Target, a contact-dependent growth inhibition system immunity protein from Streptomycetaceae: MTPVPPVNRGRSPEELERDAWPDPPADATRLVTTVHALRRRPIGTLTVEDLRRLLGQQVGVPFVLPLALEILRRNPMAEGDLYEGDLLAAVLALPPEVWHASPHLAREARAVLAALPAPPPGRPPAVGAVGQRGLSSSRGPR

Starting nanobody binder, numbered sequentially like the target: QVQLQESGGGLVQAGGSLRLSCAASGSISDLSTMGWYRQAPGKQREFVAISVQRATIYAGSVKGRFTISRDNAKNTVYLQMNSLEPEDTAVYYCNVIEDLERYWGQGTQVTVSA

Predicted structure:
Amino acid sequence: MTPVPPVNRGRSPEELERDAWPDPPADATRLVTTVHALRRRPIGTLTVEDLRRLLGQQVGVPFVLPLALEILRRNPMAEGDLYEGDLLAAVLALPPEVWHASPHLAREARAVLAALPAPPPGRPPAVGAVGQRGLSSSRGPR
Amino acid sequence: QVQLQESGGGLVQAGGSLRLSCAASGSISDLSTMGWYRQAPGKQREFVAISVQRATIYAGSVKGRFTISRDNAKNTVYLQMNSLEPEDTAVYYCNVIEDLERYWGQGTQVTVSA
């Protein structure tokens, strides 16, 4: 698989997009203020959770998706703040237009998926108590 | 093209269980992602669980209560939902990603009454 061309990791999504957003309104939600702030940070400083948030809001995708795929290649089950594998889930949730526009990134995503059996996957839910209506559990380490 | 047929939704009391099924027709590889999303009234569609290869991923709100499983010979994914709560009430959508193309089922209603 051919890697994507390097992106200047000292630049922010705002700089890379060449699109300066106005400051968020004073009553903006935590999510909105966070996304605005992340757009102004150099992409090389973004954590797994930062990448998950930007991808989930489809902000800066051409510039942050290559970084996310780099992380997933090393650890497909990388976890931000939500759950094991939440970065991969955010990447897979991207609309098909993203992959159509960037066949090289699509090839990298397919390679990540092909490598999933090699690293240990997340654990299945533990066997739980039987619920009020005959709760059952499943098993199957992966 | 992939066509999806969901079943198993319904009305259940809190604490109860349901099992959703989704059969995919068409060409599906082992690398496909099969999973479930849900949408409650007035909310955006949210991730529930996916299965790909030997990996499973669960949203935090369902981990430990829901179990995804898959029968590749039948191209079918299942969602066993235990310890159901009223906040689990939603339309549940089967989702398949084959070669990064997304396919959605029509949705099946799950209603959990107090």

Nothing here is measured: the structures are computed, and each mutation's effect is inferred from the predicted complex.

## Mutant 1: Ile50Asp

Problem: With the starting nanobody as the baseline, what does Ile50Asp do in CDR2?

Solution: Predicted affinity falls sharply. Ile50 only grazes the target's Leu92, yet with aspartate the binder has no reliable pose. A charge may be costly beside this hydrophobic residue, or the isoleucine may support the binder's own fold.

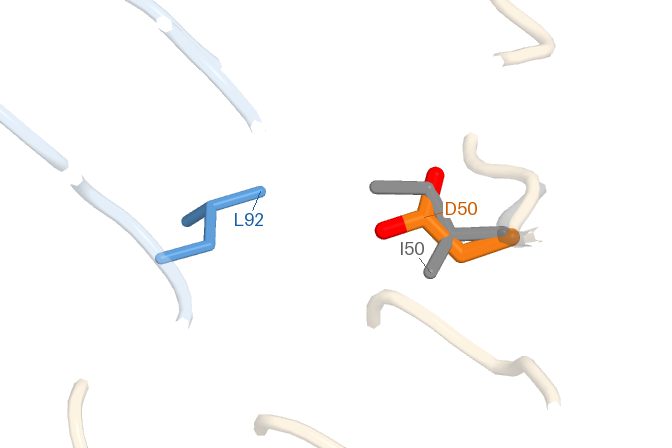
Ile50Asp on the baseline pose near Leu92, with the old side chain gray, the new one orange and target residues blue. The close-ups each come from a single predicted structure, whose polar contacts are dashed; the discussion ignores those that don't recur across predictions.

## Mutant 2: Ile97Trp

Problem: How does the binder respond to Ile97Trp in CDR3?

Solution: There is a large fall in predicted affinity. Ile97 rests against Leu92 on a target helix, and no dependable placement emerges with tryptophan. Both side chains are hydrophobic, so the bulk of the double ring is the likelier problem.

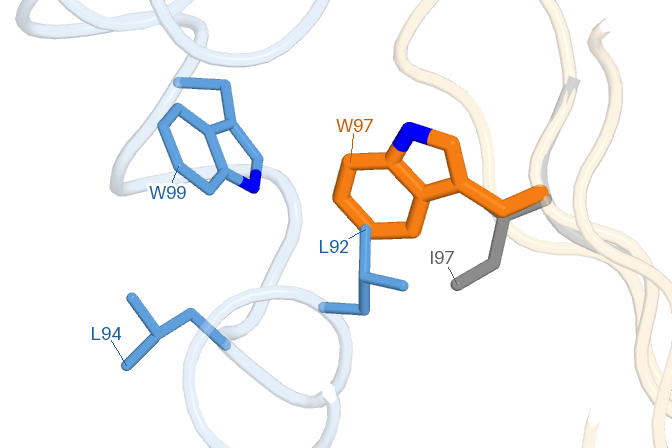
Ile97Trp on the baseline pose, with target Leu92, Leu94 and Trp99.

## Mutant 3: Ile97Tyr

Problem: What about a single ring at the same position, Ile97Tyr?

Solution: Again, predicted affinity falls steeply. The isoleucine's contact with target Leu92 gives way to an uncertain pose. Tyrosine is still longer and flatter than isoleucine, which suggests that this spot suits a compact side chain.

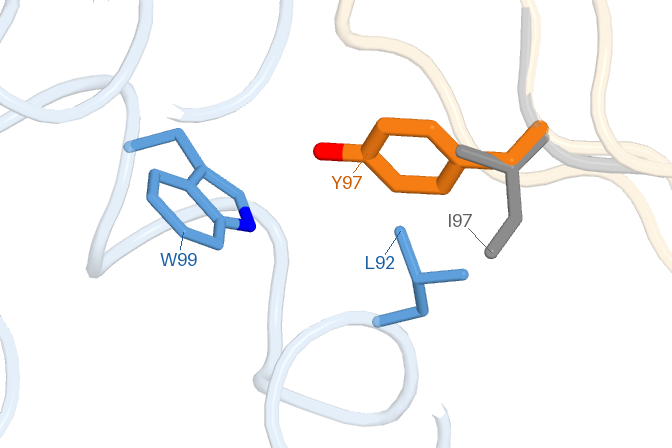
Ile97Tyr on the baseline pose, with target Leu92 and Trp99.

## Mutant 4: Ile57Leu

Problem: What follows from exchanging isomers in CDR2 with Ile57Leu?

Solution: Predicted affinity falls a long way. Ile57 nestles among the target's loop residues Met77, Tyr83 and Gly85 and its helical Leu88, whereas the leucine mutant cannot be placed with confidence. Leucine has the same volume but branches farther from the backbone, so shape appears to matter here.

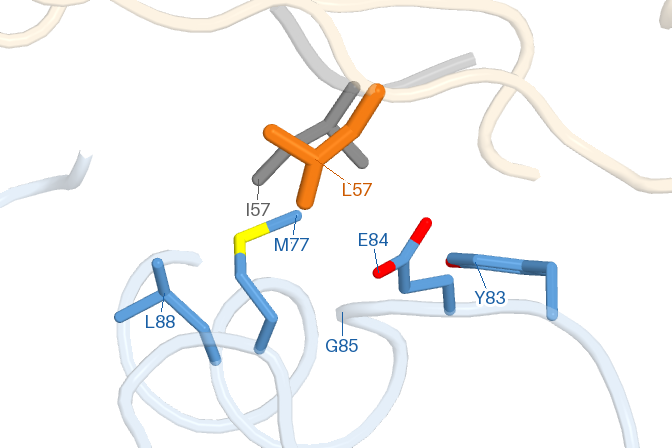
Ile57Leu with target Met77, Tyr83, Gly85 and Leu88.

## Mutant 5: Gln53Glu

Problem: How does adding a negative charge to CDR2 with Gln53Glu turn out?

Solution: The result is a steep fall in predicted affinity. Gln53 lies against the target's Leu116 and Pro117, while glutamate leaves the pose unresolved. The shape hardly changes, so the likely cost is a charge beside nonpolar side chains that cannot compensate for it.

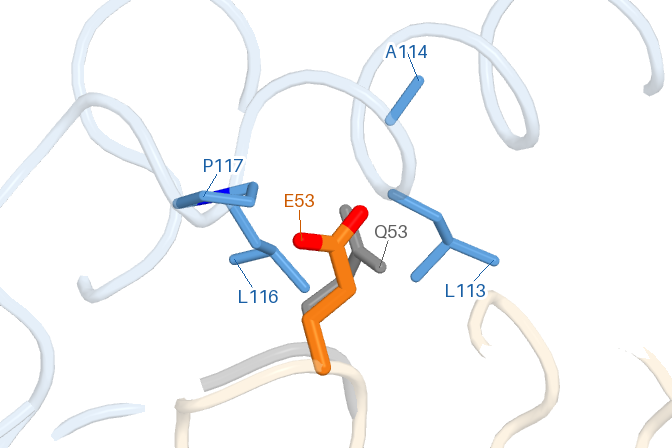
Gln53Glu on the baseline pose, with target Leu113, Ala114, Leu116 and Pro117.

## Mutant 6: Ser32Ile

Problem: What happens when Ser32Ile puts a larger, hydrophobic residue in CDR1?

Solution: Predicted affinity rises, and this mutant becomes the baseline. Neither serine nor isoleucine holds a steady contact with the target, so direct contacts do not explain the gain. The pose shifts, perhaps because the branched side chain changes how CDR1 sits.

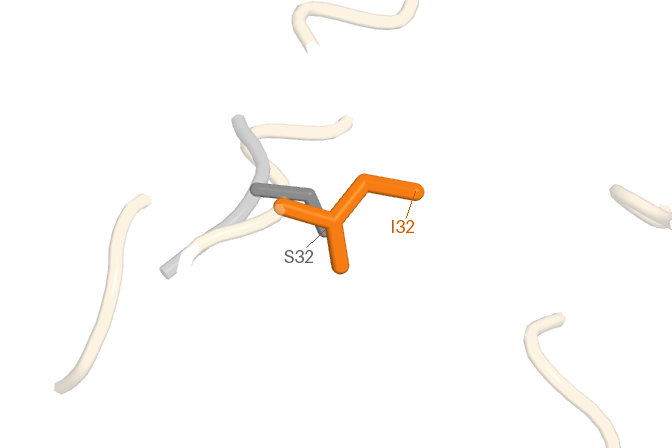
Ser32Ile with the previous binder overlaid on the new pose and no target residue close enough to draw.

## Mutant 7: Tyr58Trp

Problem: On the Ser32Ile baseline, what does enlarging a CDR2 ring with Tyr58Trp do?

Solution: Predicted affinity falls, so Tyr58 stays. Either ring only brushes the target's Tyr83. The pose shifts and the binder's Ala55 gains a backbone-to-backbone hydrogen bond with target Pro117, so the contacts leave the loss unexplained. An extra hydrogen bond does not guarantee a better design.

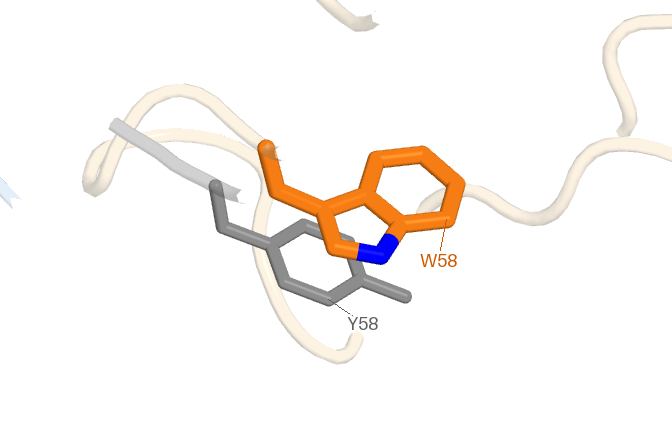
Tyr58Trp, with no target residue close enough to draw.

## Mutant 8: Leu100Asp

Problem: What is the effect of Leu100Asp in CDR3?

Solution: It brings a large fall in predicted affinity. Leu100 fits against a helical patch of the target made of Trp99, Ala106, Ala109 and Arg110, and the aspartate mutant finds no convincing pose. Despite the nearby arginine, this mostly nonpolar patch seems to need leucine's shape and hydrophobic surface.

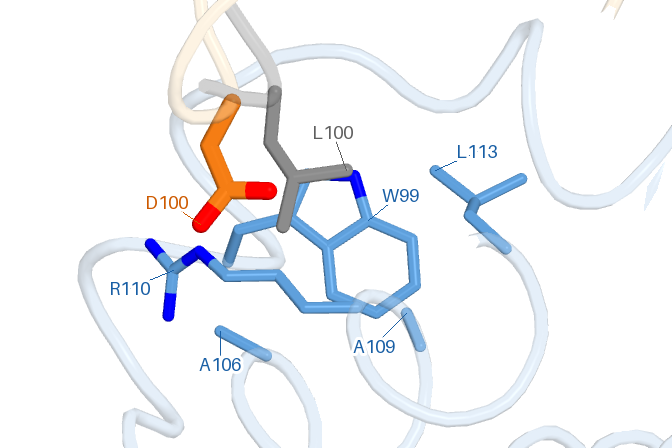
Leu100Asp on the baseline pose, with target Trp99, Ala106, Ala109 and Arg110.

## Mutant 9: Ile57Val

Problem: What does trimming one carbon with Ile57Val do?

Solution: Predicted affinity falls heavily. In a shifted pose, valine keeps the target's Tyr83 and Gly85 but loses Met77 and Leu88. It branches as isoleucine does, so the site appears to need isoleucine's reach as well as its branching.

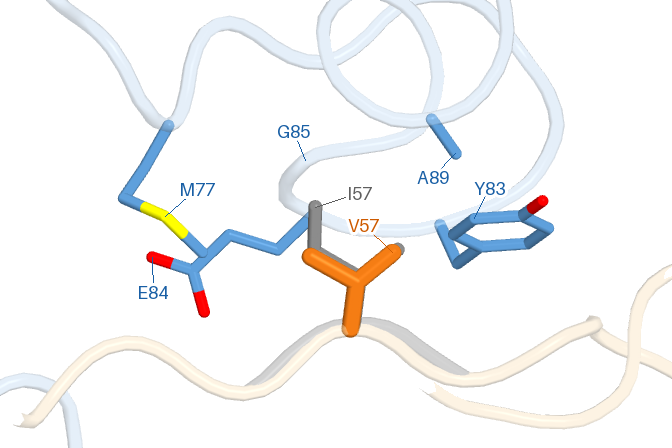
Ile57Val with the baseline binder overlaid on the new pose, showing target Met77, Tyr83 and Gly85.

## Mutant 10: Ile57Trp

Problem: And what does a much larger residue, Ile57Trp, do there?

Solution: Here too, predicted affinity falls far below the baseline. Isoleucine's fit against target Met77, Tyr83, Gly85 and Leu88 is replaced by no trustworthy arrangement. The rigid indole is probably too big for a site this selective about shape.

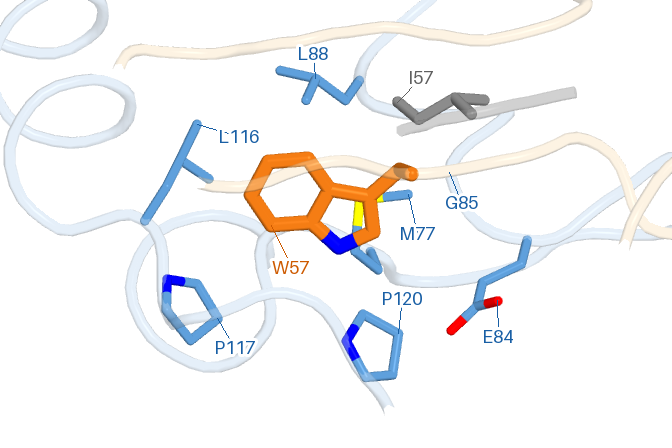
Ile57Trp with nearby target residues including Met77, Gly85, Leu88 and Leu116.

## Mutant 11: Ala55Ser

Problem: How does adding a hydroxyl to CDR2 with Ala55Ser play out?

Solution: Predicted affinity holds about level, and the baseline keeps Ala55. Alanine lightly touches the target's Met77 and Pro117, and serine also skims Leu116. The pose shifts, and the binder's Val52 loses its contact with target Leu113. Such a loosely engaged position seems able to accept either small residue.

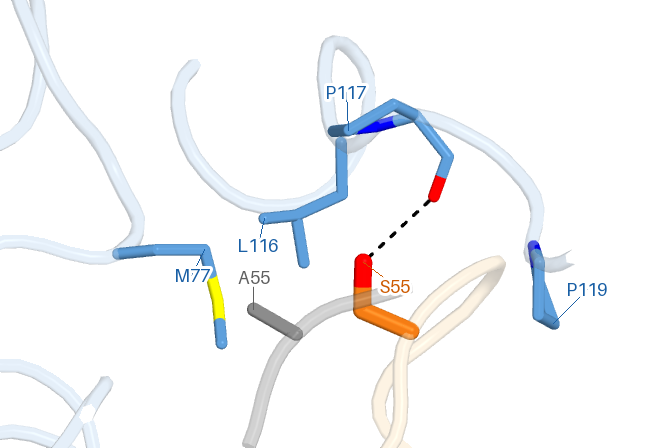
Ala55Ser with target Met77, Leu116, Pro117 and Pro119.

## Mutant 12: Leu100Tyr

Problem: What comes of placing an aromatic ring in CDR3 with Leu100Tyr?

Solution: Predicted affinity falls markedly. Leucine sits against target Trp99, Ala106, Ala109 and Arg110, but tyrosine yields no credible pose. Taken with the aspartate mutant, this suggests that the patch favors a medium-sized aliphatic side chain.

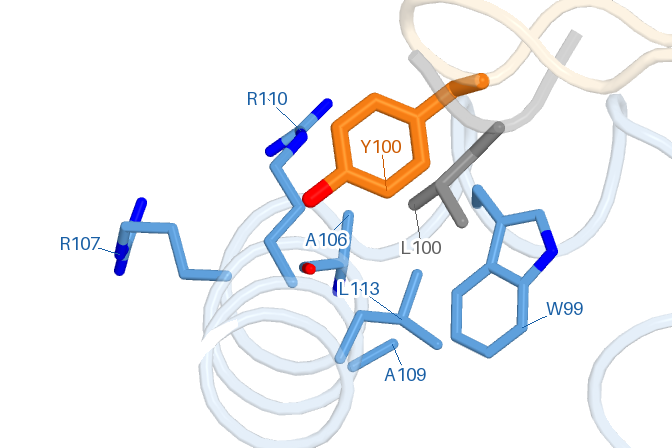
Leu100Tyr on the baseline pose, with target Trp99, Ala106, Ala109, Arg110 and Leu113.

## Mutant 13: Ile57Thr

Problem: How does the small, polar substitution Ile57Thr compare?

Solution: A large fall in predicted affinity follows. The binder adopts a different pose, in which threonine retains only Tyr83 of isoleucine's target partners. Threonine branches like isoleucine but is shorter and carries a hydroxyl, so it probably cannot fill the same nonpolar site.

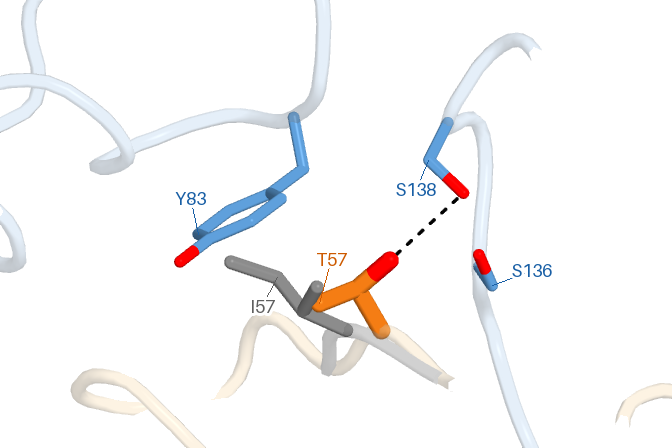
Ile57Thr with the baseline binder overlaid on the new pose, showing target Tyr83, Ser136 and Ser138.

## Mutant 14: Thr33Ala

Problem: What does shrinking a CDR1 residue with Thr33Ala do?

Solution: Predicted affinity rises, making Ser32Ile/Thr33Ala the baseline. Thr33 just reaches the target's Leu92 and Leu113, while alanine makes no lasting contact and the pose shifts. The gain may come from removing a hydroxyl near these leucines or from giving the binder room to settle.

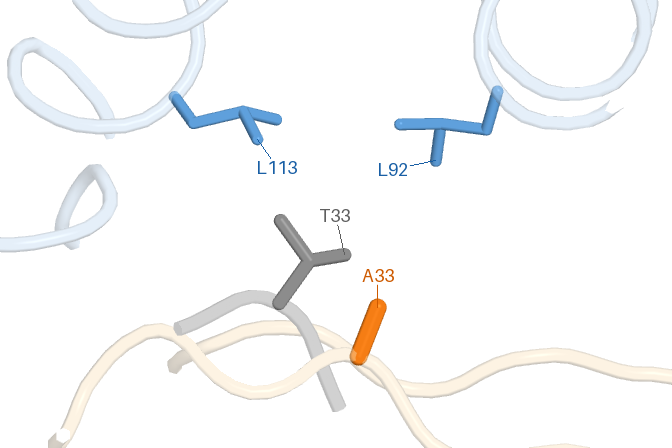
Thr33Ala with target Leu92 and Leu113.

## Mutant 15: Leu31Ile

Problem: On this baseline, what is the effect of Leu31Ile in CDR1?

Solution: Predicted affinity falls, so Leu31 is kept. Leucine leans on the target's Ala114 and Arg139, and isoleucine holds neither steadily. As the pose shifts, the binder's Ile32 and Gln53 gain target Leu113 and its Val52 gains target Leu92, but its Leu100 loses target Ala109. The new contacts apparently do not make up for those lost.

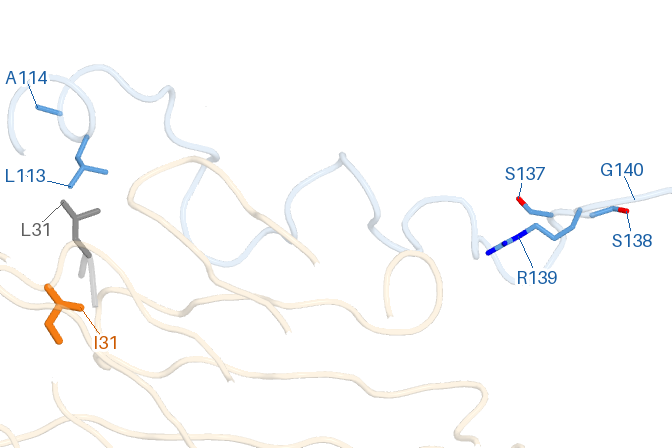
Leu31Ile with nearby target residues including Leu113, Ala114 and Arg139.

## Mutant 16: Ile97Arg

Problem: What happens when Ile97Arg brings a positive charge into CDR3?

Solution: Predicted affinity falls drastically. Isoleucine's contact with target Leu92 is replaced by no well-defined pose. Like tryptophan and tyrosine, arginine is probably too large here, and its charge is a poor match for leucine.

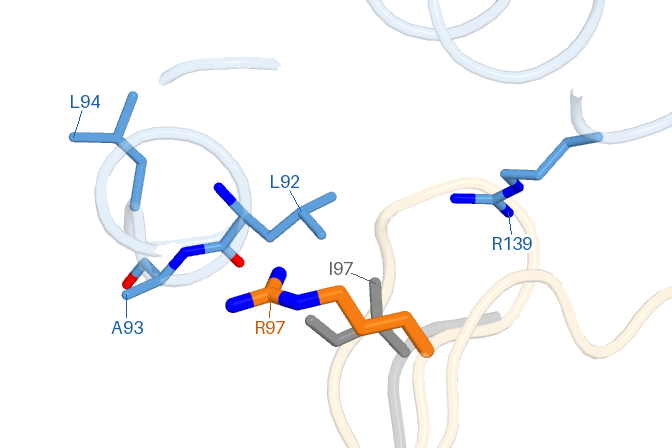
Ile97Arg on the baseline pose, with target Leu92, Ala93, Leu94 and Arg139.

## What the target favors

The best design is Ser32Ile/Thr33Ala, with a confidently modelled interface and a predicted affinity far above that of the start.

Final sequence: QVQLQESGGGLVQAGGSLRLSCAASGSISDLIAMGWYRQAPGKQREFVAISVQRATIYAGSVKGRFTISRDNAKNTVYLQMNSLEPEDTAVYYCNVIEDLERYWGQGTQVTVSA

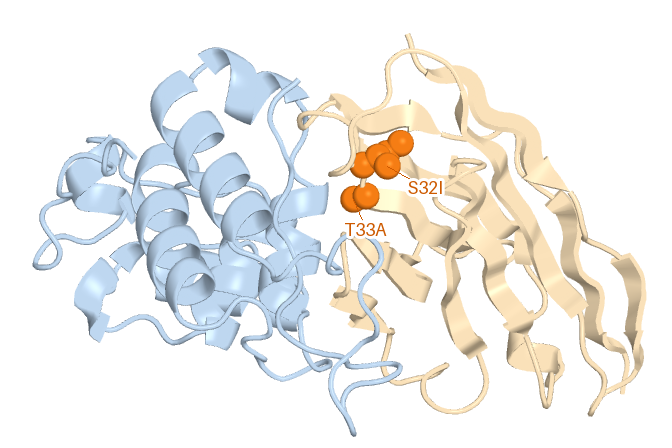
The final complex, target pale blue and binder pale orange, with the Ser32Ile/Thr33Ala side chains as orange spheres.

The predictions favor closely fitted aliphatic side chains on the binder: Ile57 against target Met77, Tyr83, Gly85 and Leu88; Ile97 against Leu92; and Leu100 against Trp99, Ala106, Ala109 and Arg110. In CDR1 they favor Leu31 against target Ala114 and Arg139, followed by isoleucine at 32 and alanine at 33, which seem to act indirectly. Position 55 accepts alanine or serine.

Other modelled contacts go untested. The binder's Phe47, Val52 and Arg54 add packing, its Lys63 and Asp99 form salt bridges with target Glu84 and Arg110, and its Glu101 and Arg102 hydrogen-bond to target His100 and the backbone of Ala93.

The predictions argue against new charges at binder positions 50, 53, 97 and 100, aromatic rings at 57, 97 and 100, and tryptophan at 58. Even swaps between leucine and isoleucine are disfavored at 31 and 57, as are shorter residues at 57: this target appears to want the matching shape as much as a hydrophobic surface.